Researcher: The target is the chemotaxis protein CheW from Sphingomonadales: MQDLYLIVEVAGQRAALPACYVESVVEVEDIAPVPCAPPHVFGLFALRSRVLTVIDTIAALGEGRSAAGEKQAVIVTVDGHLYGLLVDNVDDVVAIEAAPAQPRALLSPGWVRFSTGVLEHEGQPLLLIDVPAMIAGPLDLAA

The starting antibody Fv, numbered sequentially along each chain, is: VH: QITLKESGPTLVKPTQTLTLTCTFSGFSSIDNLHRRSWIRQPPGKALEWLASIKGLTIKTYNPSLKSRLTVTKDTSKNQVVLTMTNMDPVDTATYYCARLHLFTFDYWGQGTLVTVSS VL: DIQMTQSPSSLSTSVGDRVTITCRASQDIDNQLAWYQQKPGKAPKLLIYNASTLQSGVASRFSGSGSGTDFTFTISSLQPEDVATYFCQQEESTPYTFGQGTKLEIK

Modelled complex:
Amino acid sequence: MQDLYLIVEVAGQRAALPACYVESVVEVEDIAPVPCAPPHVFGLFALRSRVLTVIDTIAALGEGRSAAGEKQAVIVTVDGHLYGLLVDNVDDVVAIEAAPAQPRALLSPGWVRFSTGVLEHEGQPLLLIDVPAMIAGPLDLAA
Amino acid sequence: QITLKESGPTLVKPTQTLTLTCTFSGFSSIDNLHRRSWIRQPPGKALEWLASIKGLTIKTYNPSLKSRLTVTKDTSKNQVVLTMTNMDPVDTATYYCARLHLFTFDYWGQGTLVTVSS
Amino acid sequence: DIQMTQSPSSLSTSVGDRVTITCRASQDIDNQLAWYQQKPGKAPKLLIYNASTLQSGVASRFSGSGSGTDFTFTISSLQPEDVATYFCQQEESTPYTFGQGTKLEIK
Repeated sequence: MQDLYLIVEVAGQRAALPACYVESVVEVEDIAPVPCAPPHVFGLFALRSRVLTVIDTIAALGEGRSAAGEKQAVIVTVDGHLYGLLVDNVDDVVAIEAAPAQPRALLSPGWVRFSTGVLEHEGQPLLLIDVPAMIAGPLDLAA
Repeated sequence: QITLKESGPTLVKPTQTLTLTCTFSGFSSIDNLHRRSWIRQPPGKALEWLASIKGLTIKTYNPSLKSRLTVTKDTSKNQVVLTMTNMDPVDTATYYCARLHLFTFDYWGQGTLVTVSS
Repeated sequence: DIQMTQSPSSLSTSVGDRVTITCRASQDIDNQLAWYQQKPGKAPKLLIYNASTLQSGVASRFSGSGSGTDFTFTISSLQPEDVATYFCQQEESTPYTFGQGTKLEIK
């Protein structure tokens, strides 16, 4: 069965998000900080009067922190709740039939935790993001 | 220029299956992740949401009509297809395709009137 | 299912008049309500979402208000091109449901 994927860039890495999670792509600004939030939480954003948690994907991966200023976020739904995943760039939506391959040997520790496999598109690898795991963050995985 | 256009038969006999196609254009590739929906309006009556499809696989149906409806999408043709079985004269309506984005229908086709009559 | 009850069913008024249309939801939908305009023979057009936010390109004479179960749509000064049927839609949950509409005419 063919499925759709959103191609993005996160921490300099080309990656893919399964369409089943994705609601929209928006530009975000004025994200409200949350005191004492987990490190992977960037803040809160109001989208059409709904408050959603914005995930700092770079921080989740252990690759640093996202810069202040205007950003792109992929709006996702997990278990009926909306979240924003910060991305460096949004490329395209593509159909891919091949099943993901195993990613383990080529990945940083963060990507090992937060990817479910590797897809190929136009001869280039795409890391398939584990969306629920990214939202939950590294503390849940350590516990 | 963003457009949606419905096509299909304008006259259907009772018990037949209706197949309608929505062709969409002018949308970015990212829009293939947004829901395409079918909505109908019987003459002089309220709009009724029928079905939506997100991506290729996530389909939702109005529960009152679920057993009669099938929605599919072909991204290579920019088309969404609605099939509705066992048509009855009460199903006479203008059928619209629309984009459902963040829970509202922000782009609509012009609609196609389908009359169900013997 | 969430039922949307709209009133009045029709309204005839003069250019320049203030027009008010109401919509009531059968349960609390917070601010999850949209308003549409449908001119004769044409597709609906989204005017307002989240009860009070104007869609891009929509004239400022259109406004919406309300939350919970009771909502109001207002045209501050009716123009000739506003002859249409207006209806609400709840944005809260499937099945998405619509009001019966209010047919607006000019005397």

Modeller: Every structure and every verdict on binding here is computed rather than measured.

Researcher: Should I expect heavy leucine 102 to proline to leave binding intact, or change it?

Modeller: Change it, for the worse, by prediction. In CDR-H3, heavy Leu102 rests against target Leu47 and Arg48, whereas the proline mutant cannot be placed reliably. Proline may distort the loop as well as shorten its hydrophobic reach.

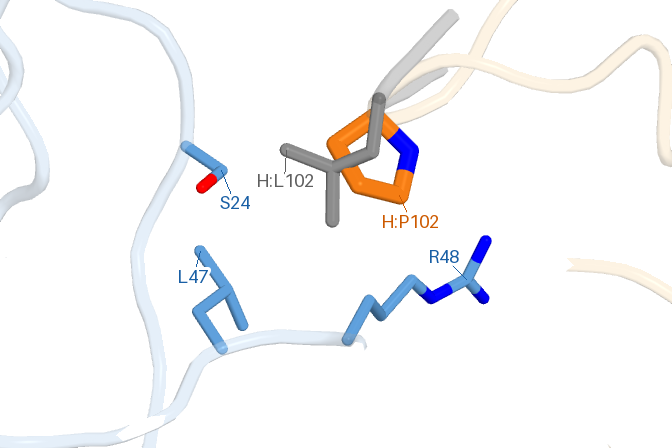
Heavy leucine 102 to proline, with the old side chain gray, the new one orange, and target Ser24, Leu47 and Arg48 blue. Dashes in these pictures mark polar contacts in a single prediction; the text counts only contacts that most of the models share.

Researcher: Predict the consequence of heavy leucine 102 to asparagine for target engagement.

Modeller: Probably weaker engagement, again without a trustworthy pose. Asparagine is close to leucine in size but polar, so both mutants suggest that this spot favors a nonpolar side chain on an unstrained backbone. The starting design remains the running best.

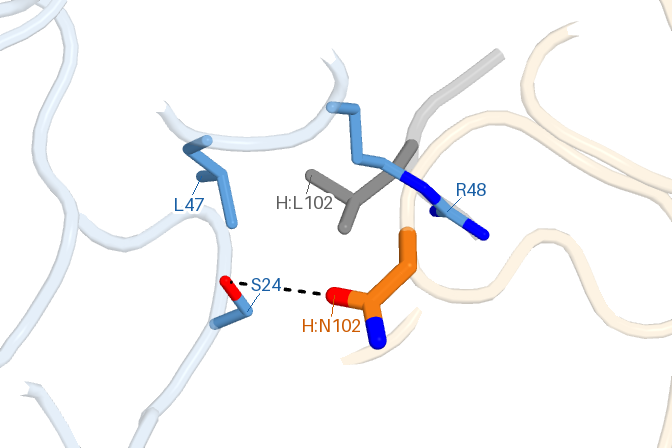
Heavy leucine 102 to asparagine, with target Ser24, Leu47 and Arg48.

Researcher: Estimate whether heavy isoleucine 58 to valine improves, impairs, or maintains binding.

Modeller: It likely improves binding, and becomes the running best. Either side chain at this CDR-H2 position touches target Cys20. Elsewhere, the backbone of light Glu91 gains a hydrogen bond to target Arg50, while heavy Ile30 leaves target Val25. The smaller valine may let the antibody settle differently, but its own contact does not explain the gain.

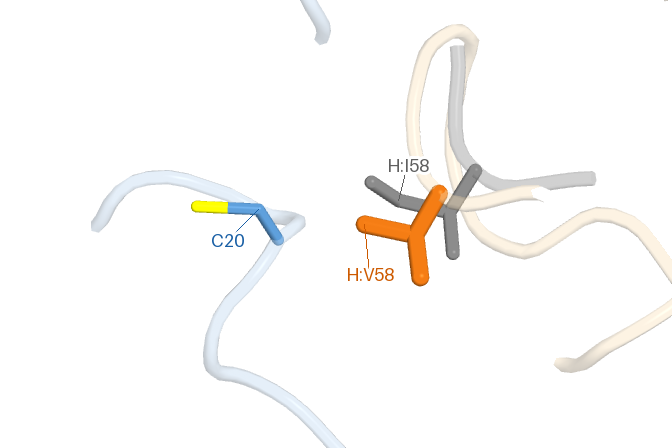
Heavy isoleucine 58 to valine, with target Cys20.

Researcher: Does heavy glycine 55 to alanine make this binder stickier?

Modeller: Yes, stickier in the predictions, so it joins heavy Val58 in the running best. The CDR-H2 glycine only grazes target Leu4 and Ala19, while alanine sits against Ala19. Its methyl group plausibly fills a small hydrophobic gap and may steady the loop. Neighboring heavy Lys54 also gains packing against target Val22.

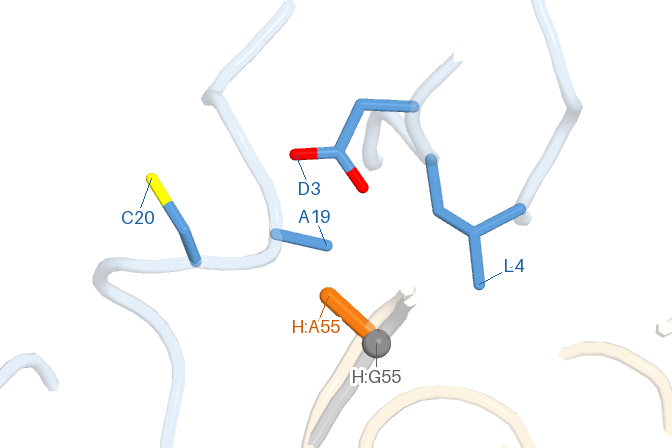
Heavy glycine 55 to alanine, with target Asp3, Leu4, Ala19 and Cys20.

Researcher: Does the heavy threonine 104 to glutamine mutant still hold onto the target as well as before?

Modeller: Yes, about as well, as modelled. In the running best, this CDR-H3 threonine just brushes target Arg48, and glutamine reaches it with a hydrogen bond. Light Asn50 switches its hydrogen bond from target Ser49 to the Arg48 backbone, and the backbone of heavy Leu102 loses its bond to that arginine. These changes seem to cancel, and threonine stays.

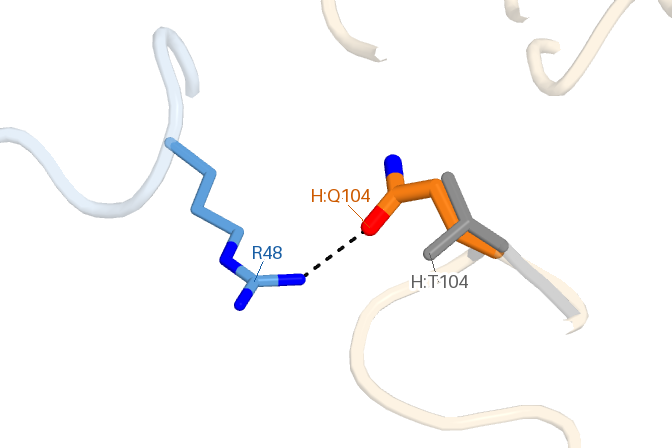
Heavy threonine 104 to glutamine, with target Arg48.

Researcher: Should I expect heavy lysine 54 to methionine to preserve binding, or change it?

Modeller: Change it, with predicted binding far worse. In CDR-H2, heavy Lys54 lies against target Cys20 and Val22, hydrogen bonds to their backbones, and forms a salt bridge with target Glu23. Methionine keeps only the Val22 packing, and heavy Leu56 loses hold of target Asp3 as contacts shift. The charged tip is probably what matters, since methionine offers similar length but cannot make those polar bonds.

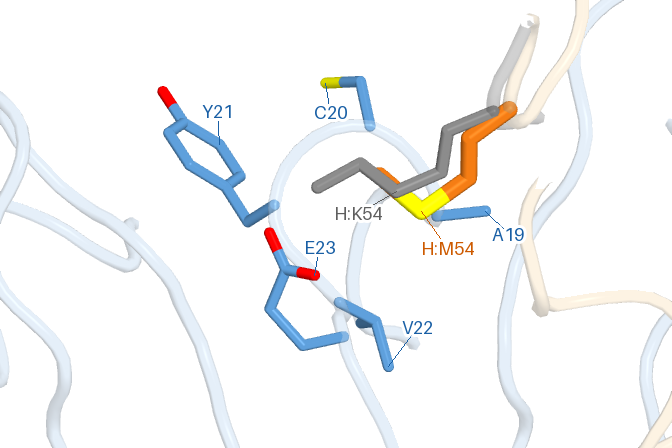
Heavy lysine 54 to methionine, with target Cys20, Val22 and Glu23.

Researcher: What does light tyrosine 49 to tryptophan mean for target engagement?

Modeller: Probably no real change, so tyrosine stays. Either ring at this framework position leans on target Arg48. Light Asn50 gains a hydrogen bond to that arginine's backbone, but the larger ring finds no new partner.

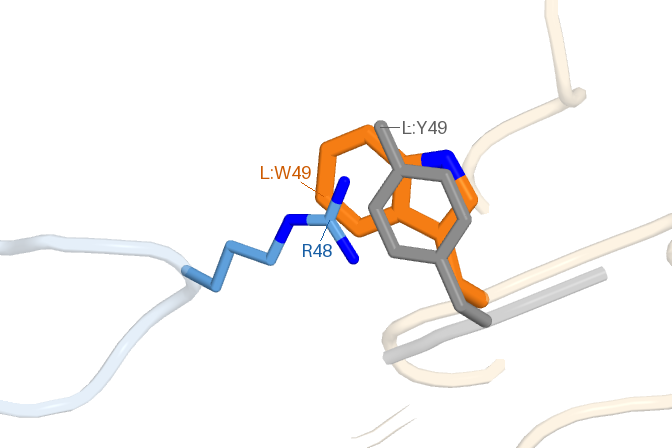
Light tyrosine 49 to tryptophan, with target Arg48.

Researcher: Estimate whether heavy isoleucine 30 to asparagine improves, impairs, or maintains binding.

Modeller: It likely impairs binding severely. In CDR-H1, heavy Ile30 presses against target Asp92, whereas asparagine merely skims target Leu6, Val90, Asp91 and Val93. Heavy Lys54 also loses its grip on target Val22, and heavy His101 its hydrogen bond to target Ser24. The isoleucine's nonpolar bulk may help seat the other heavy loops.

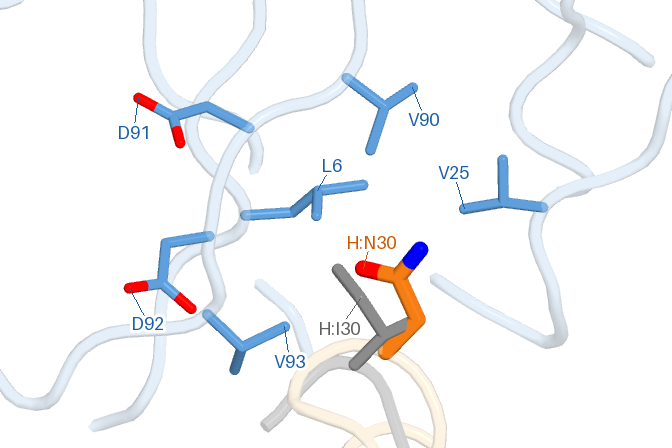
Heavy isoleucine 30 to asparagine, with target Leu6, Val90, Asp91, Asp92 and Val93.

Researcher: Does heavy threonine 104 to glycine make the binder stickier?

Modeller: No, it is expected to be less sticky. Threonine's faint touch on target Arg48 gives way to no lasting contact. Some contacts form nearby, but the backbone of heavy Leu102 loses its bond to target Arg48, light Asn31 loses target Ser49, and heavy Leu33 loses target Leu6. Since glutamine is tolerated, glycine perhaps makes the loop too flexible.

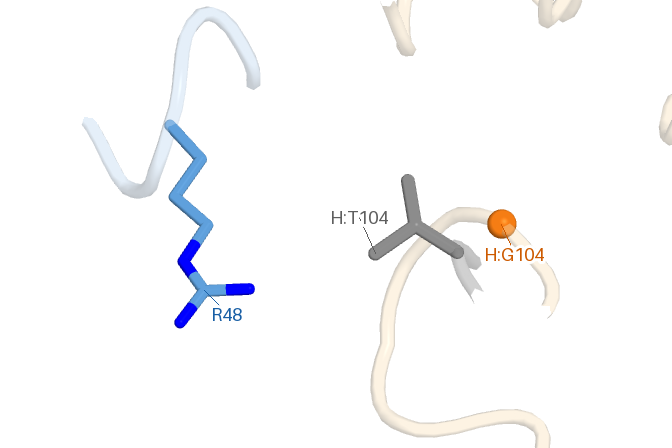
Heavy threonine 104 to glycine, with target Arg48.

Researcher: Does the heavy phenylalanine 103 to tryptophan mutant hold on as well as the running best?

Modeller: Yes, and even better by prediction, so tryptophan is carried forward. Both rings at this CDR-H3 position lie against target Arg50 and Leu82. With the partners unchanged, my inference is that the broader indole covers more of the flat arginine group and the hydrophobic leucine.

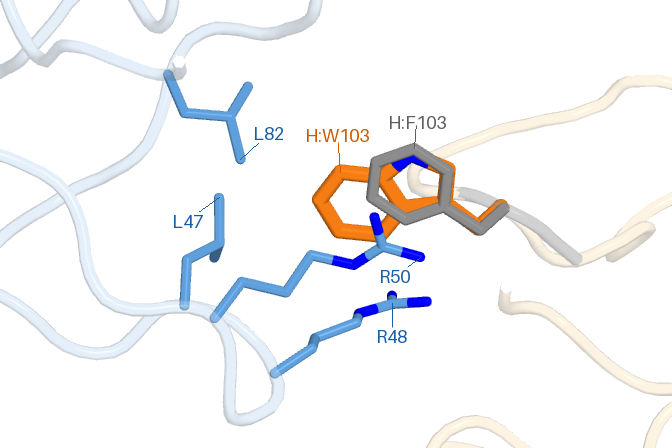
Heavy phenylalanine 103 to tryptophan, with target Arg50 and Leu82.

Researcher: Should I expect light tyrosine 49 to histidine to leave binding intact, or change it?

Modeller: Leave it intact, as computed, and tyrosine again stays. Histidine meets target Arg48 as tyrosine does. Together with the tryptophan mutant, this suggests that ring size matters little here.

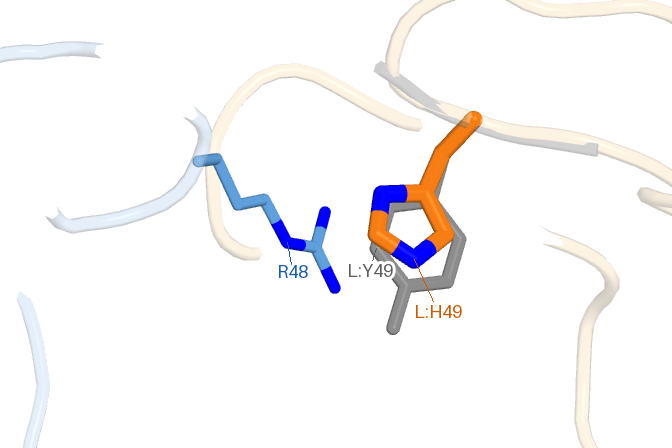
Light tyrosine 49 to histidine, with target Arg48.

Researcher: Predict the consequence of light asparagine 50 to arginine for engagement.

Modeller: Probably much weaker engagement. In CDR-L2, light Asn50 touches target Arg48 and hydrogen bonds to target Ser49. Arginine keeps the touch but loses the bond. It also brings a bulky positive group beside target Arg48, which probably repels it.

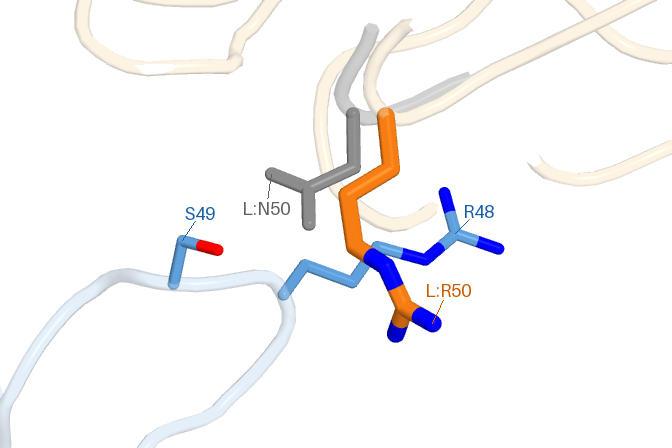
Light asparagine 50 to arginine, with target Arg48 and Ser49.

Researcher: Would light asparagine 50 to aspartate improve, impair, or maintain binding?

Modeller: It likely impairs binding. Aspartate stays against target Arg48 and gains a salt bridge to it, and light Glu91 gains one too. Yet the hydrogen bond to target Ser49 disappears, as do those from heavy Thr104 and light Gln32 to target Arg48. Both charged replacements lose Ser49, suggesting that neutral asparagine's hydrogen bonding is worth more here than charge pairing.

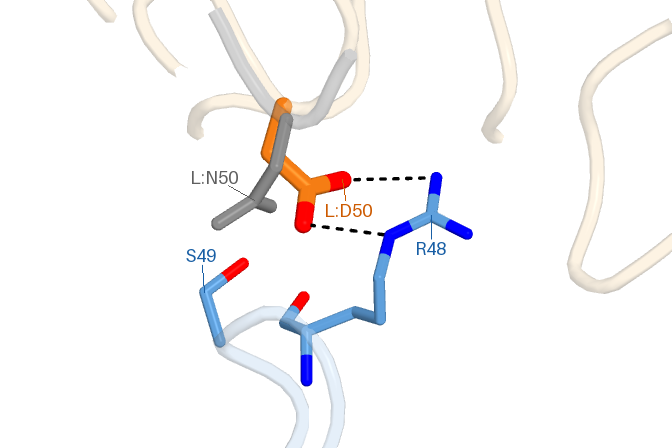
Light asparagine 50 to aspartate, with target Arg48 and Ser49.

Researcher: Does heavy tryptophan 103 to serine make the binder stickier?

Modeller: No, far less sticky in the predictions. Tryptophan covers target Arg50 and Leu82, while serine keeps no stable contact. Heavy Leu102 also loses target Leu47, heavy His101 loses target Ser24, and heavy Lys54 loses its packing against target Val22. The large ring seems to brace the surrounding interface.

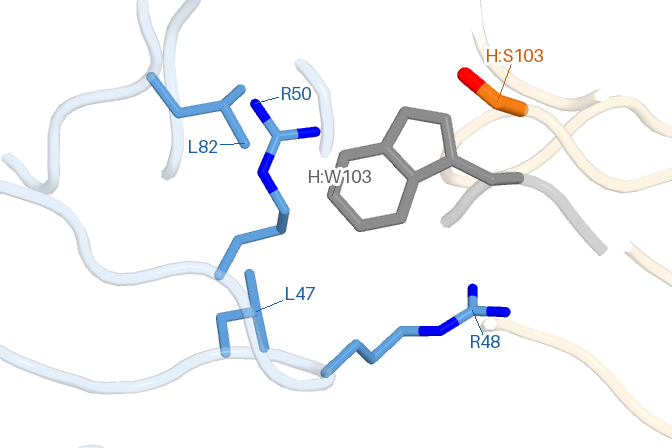
Heavy tryptophan 103 to serine, with target Leu47, Arg50 and Leu82.

Researcher: Does the heavy tryptophan 103 to tyrosine mutant hold on as well as the running best?

Modeller: No, it is predicted to hold on less well. Tyrosine stays against target Arg50 and adds a hydrogen bond to it, but gives up target Leu82. Light Gln32 also loses its bond to the backbone of target Arg48. The hydroxyl apparently cannot repay the lost hydrophobic coverage.

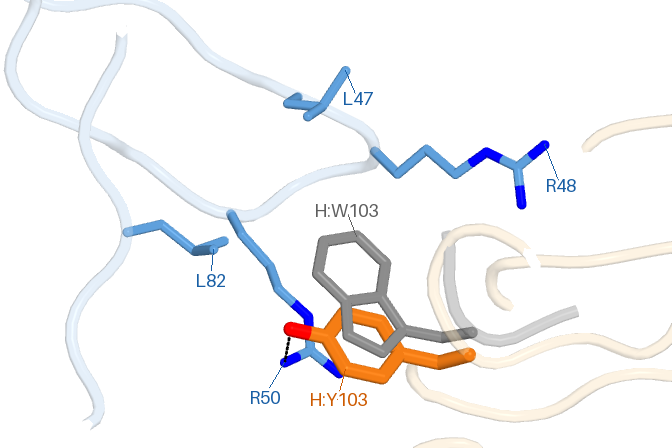
Heavy tryptophan 103 to tyrosine, with target Arg48, Arg50 and Leu82.

Researcher: Which design comes out best overall?

Modeller: The one combining three heavy mutations: isoleucine 58 to valine, glycine 55 to alanine, and phenylalanine 103 to tryptophan. Its predicted binding is far better than the starting design's, and its interface is modelled with confidence. Its sequence is: VH: QITLKESGPTLVKPTQTLTLTCTFSGFSSIDNLHRRSWIRQPPGKALEWLASIKALTVKTYNPSLKSRLTVTKDTSKNQVVLTMTNMDPVDTATYYCARLHLWTFDYWGQGTLVTVSS VL: DIQMTQSPSSLSTSVGDRVTITCRASQDIDNQLAWYQQKPGKAPKLLIYNASTLQSGVASRFSGSGSGTDFTFTISSLQPEDVATYFCQQEESTPYTFGQGTKLEIK

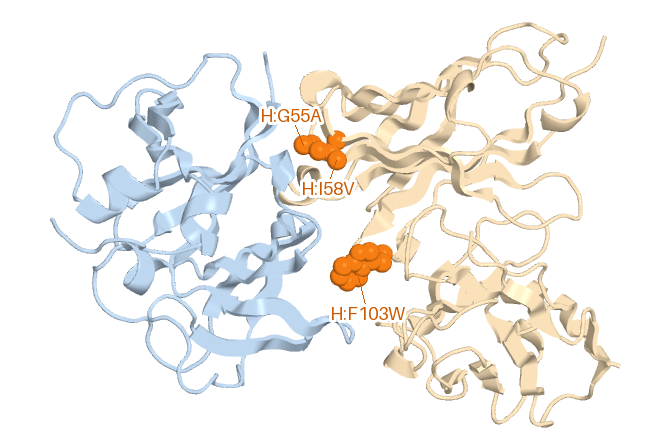
The whole final complex, with the target pale blue, the binder pale orange, and side chains that differ from the start as orange spheres.

Researcher: What does this target want from a binder?

Modeller: The predictions favor a broad aromatic at heavy 103, preferably tryptophan, spanning target Arg50 and Leu82. They favor lysine at heavy 54, to meet target Glu23 and the nearby backbone, and nonpolar bulk from isoleucine at heavy 30 and leucine at heavy 102. Near target Ala19 and Cys20, modest hydrophobic side chains do best: alanine at heavy 55 and valine at heavy 58. At light 50 they prefer neutral asparagine, bonded to target Ser49.

There is latitude at light 49, where tyrosine, tryptophan and histidine fare alike, and at heavy 104, which accepts threonine or glutamine. The predictions argue against removing the charge at heavy 54, adding either charge at light 50, or shrinking heavy 103. They also disfavor asparagine at heavy 30 or 102, proline at heavy 102, and glycine at heavy 104. A new hydrogen bond or salt bridge should be weighed against the contacts it displaces.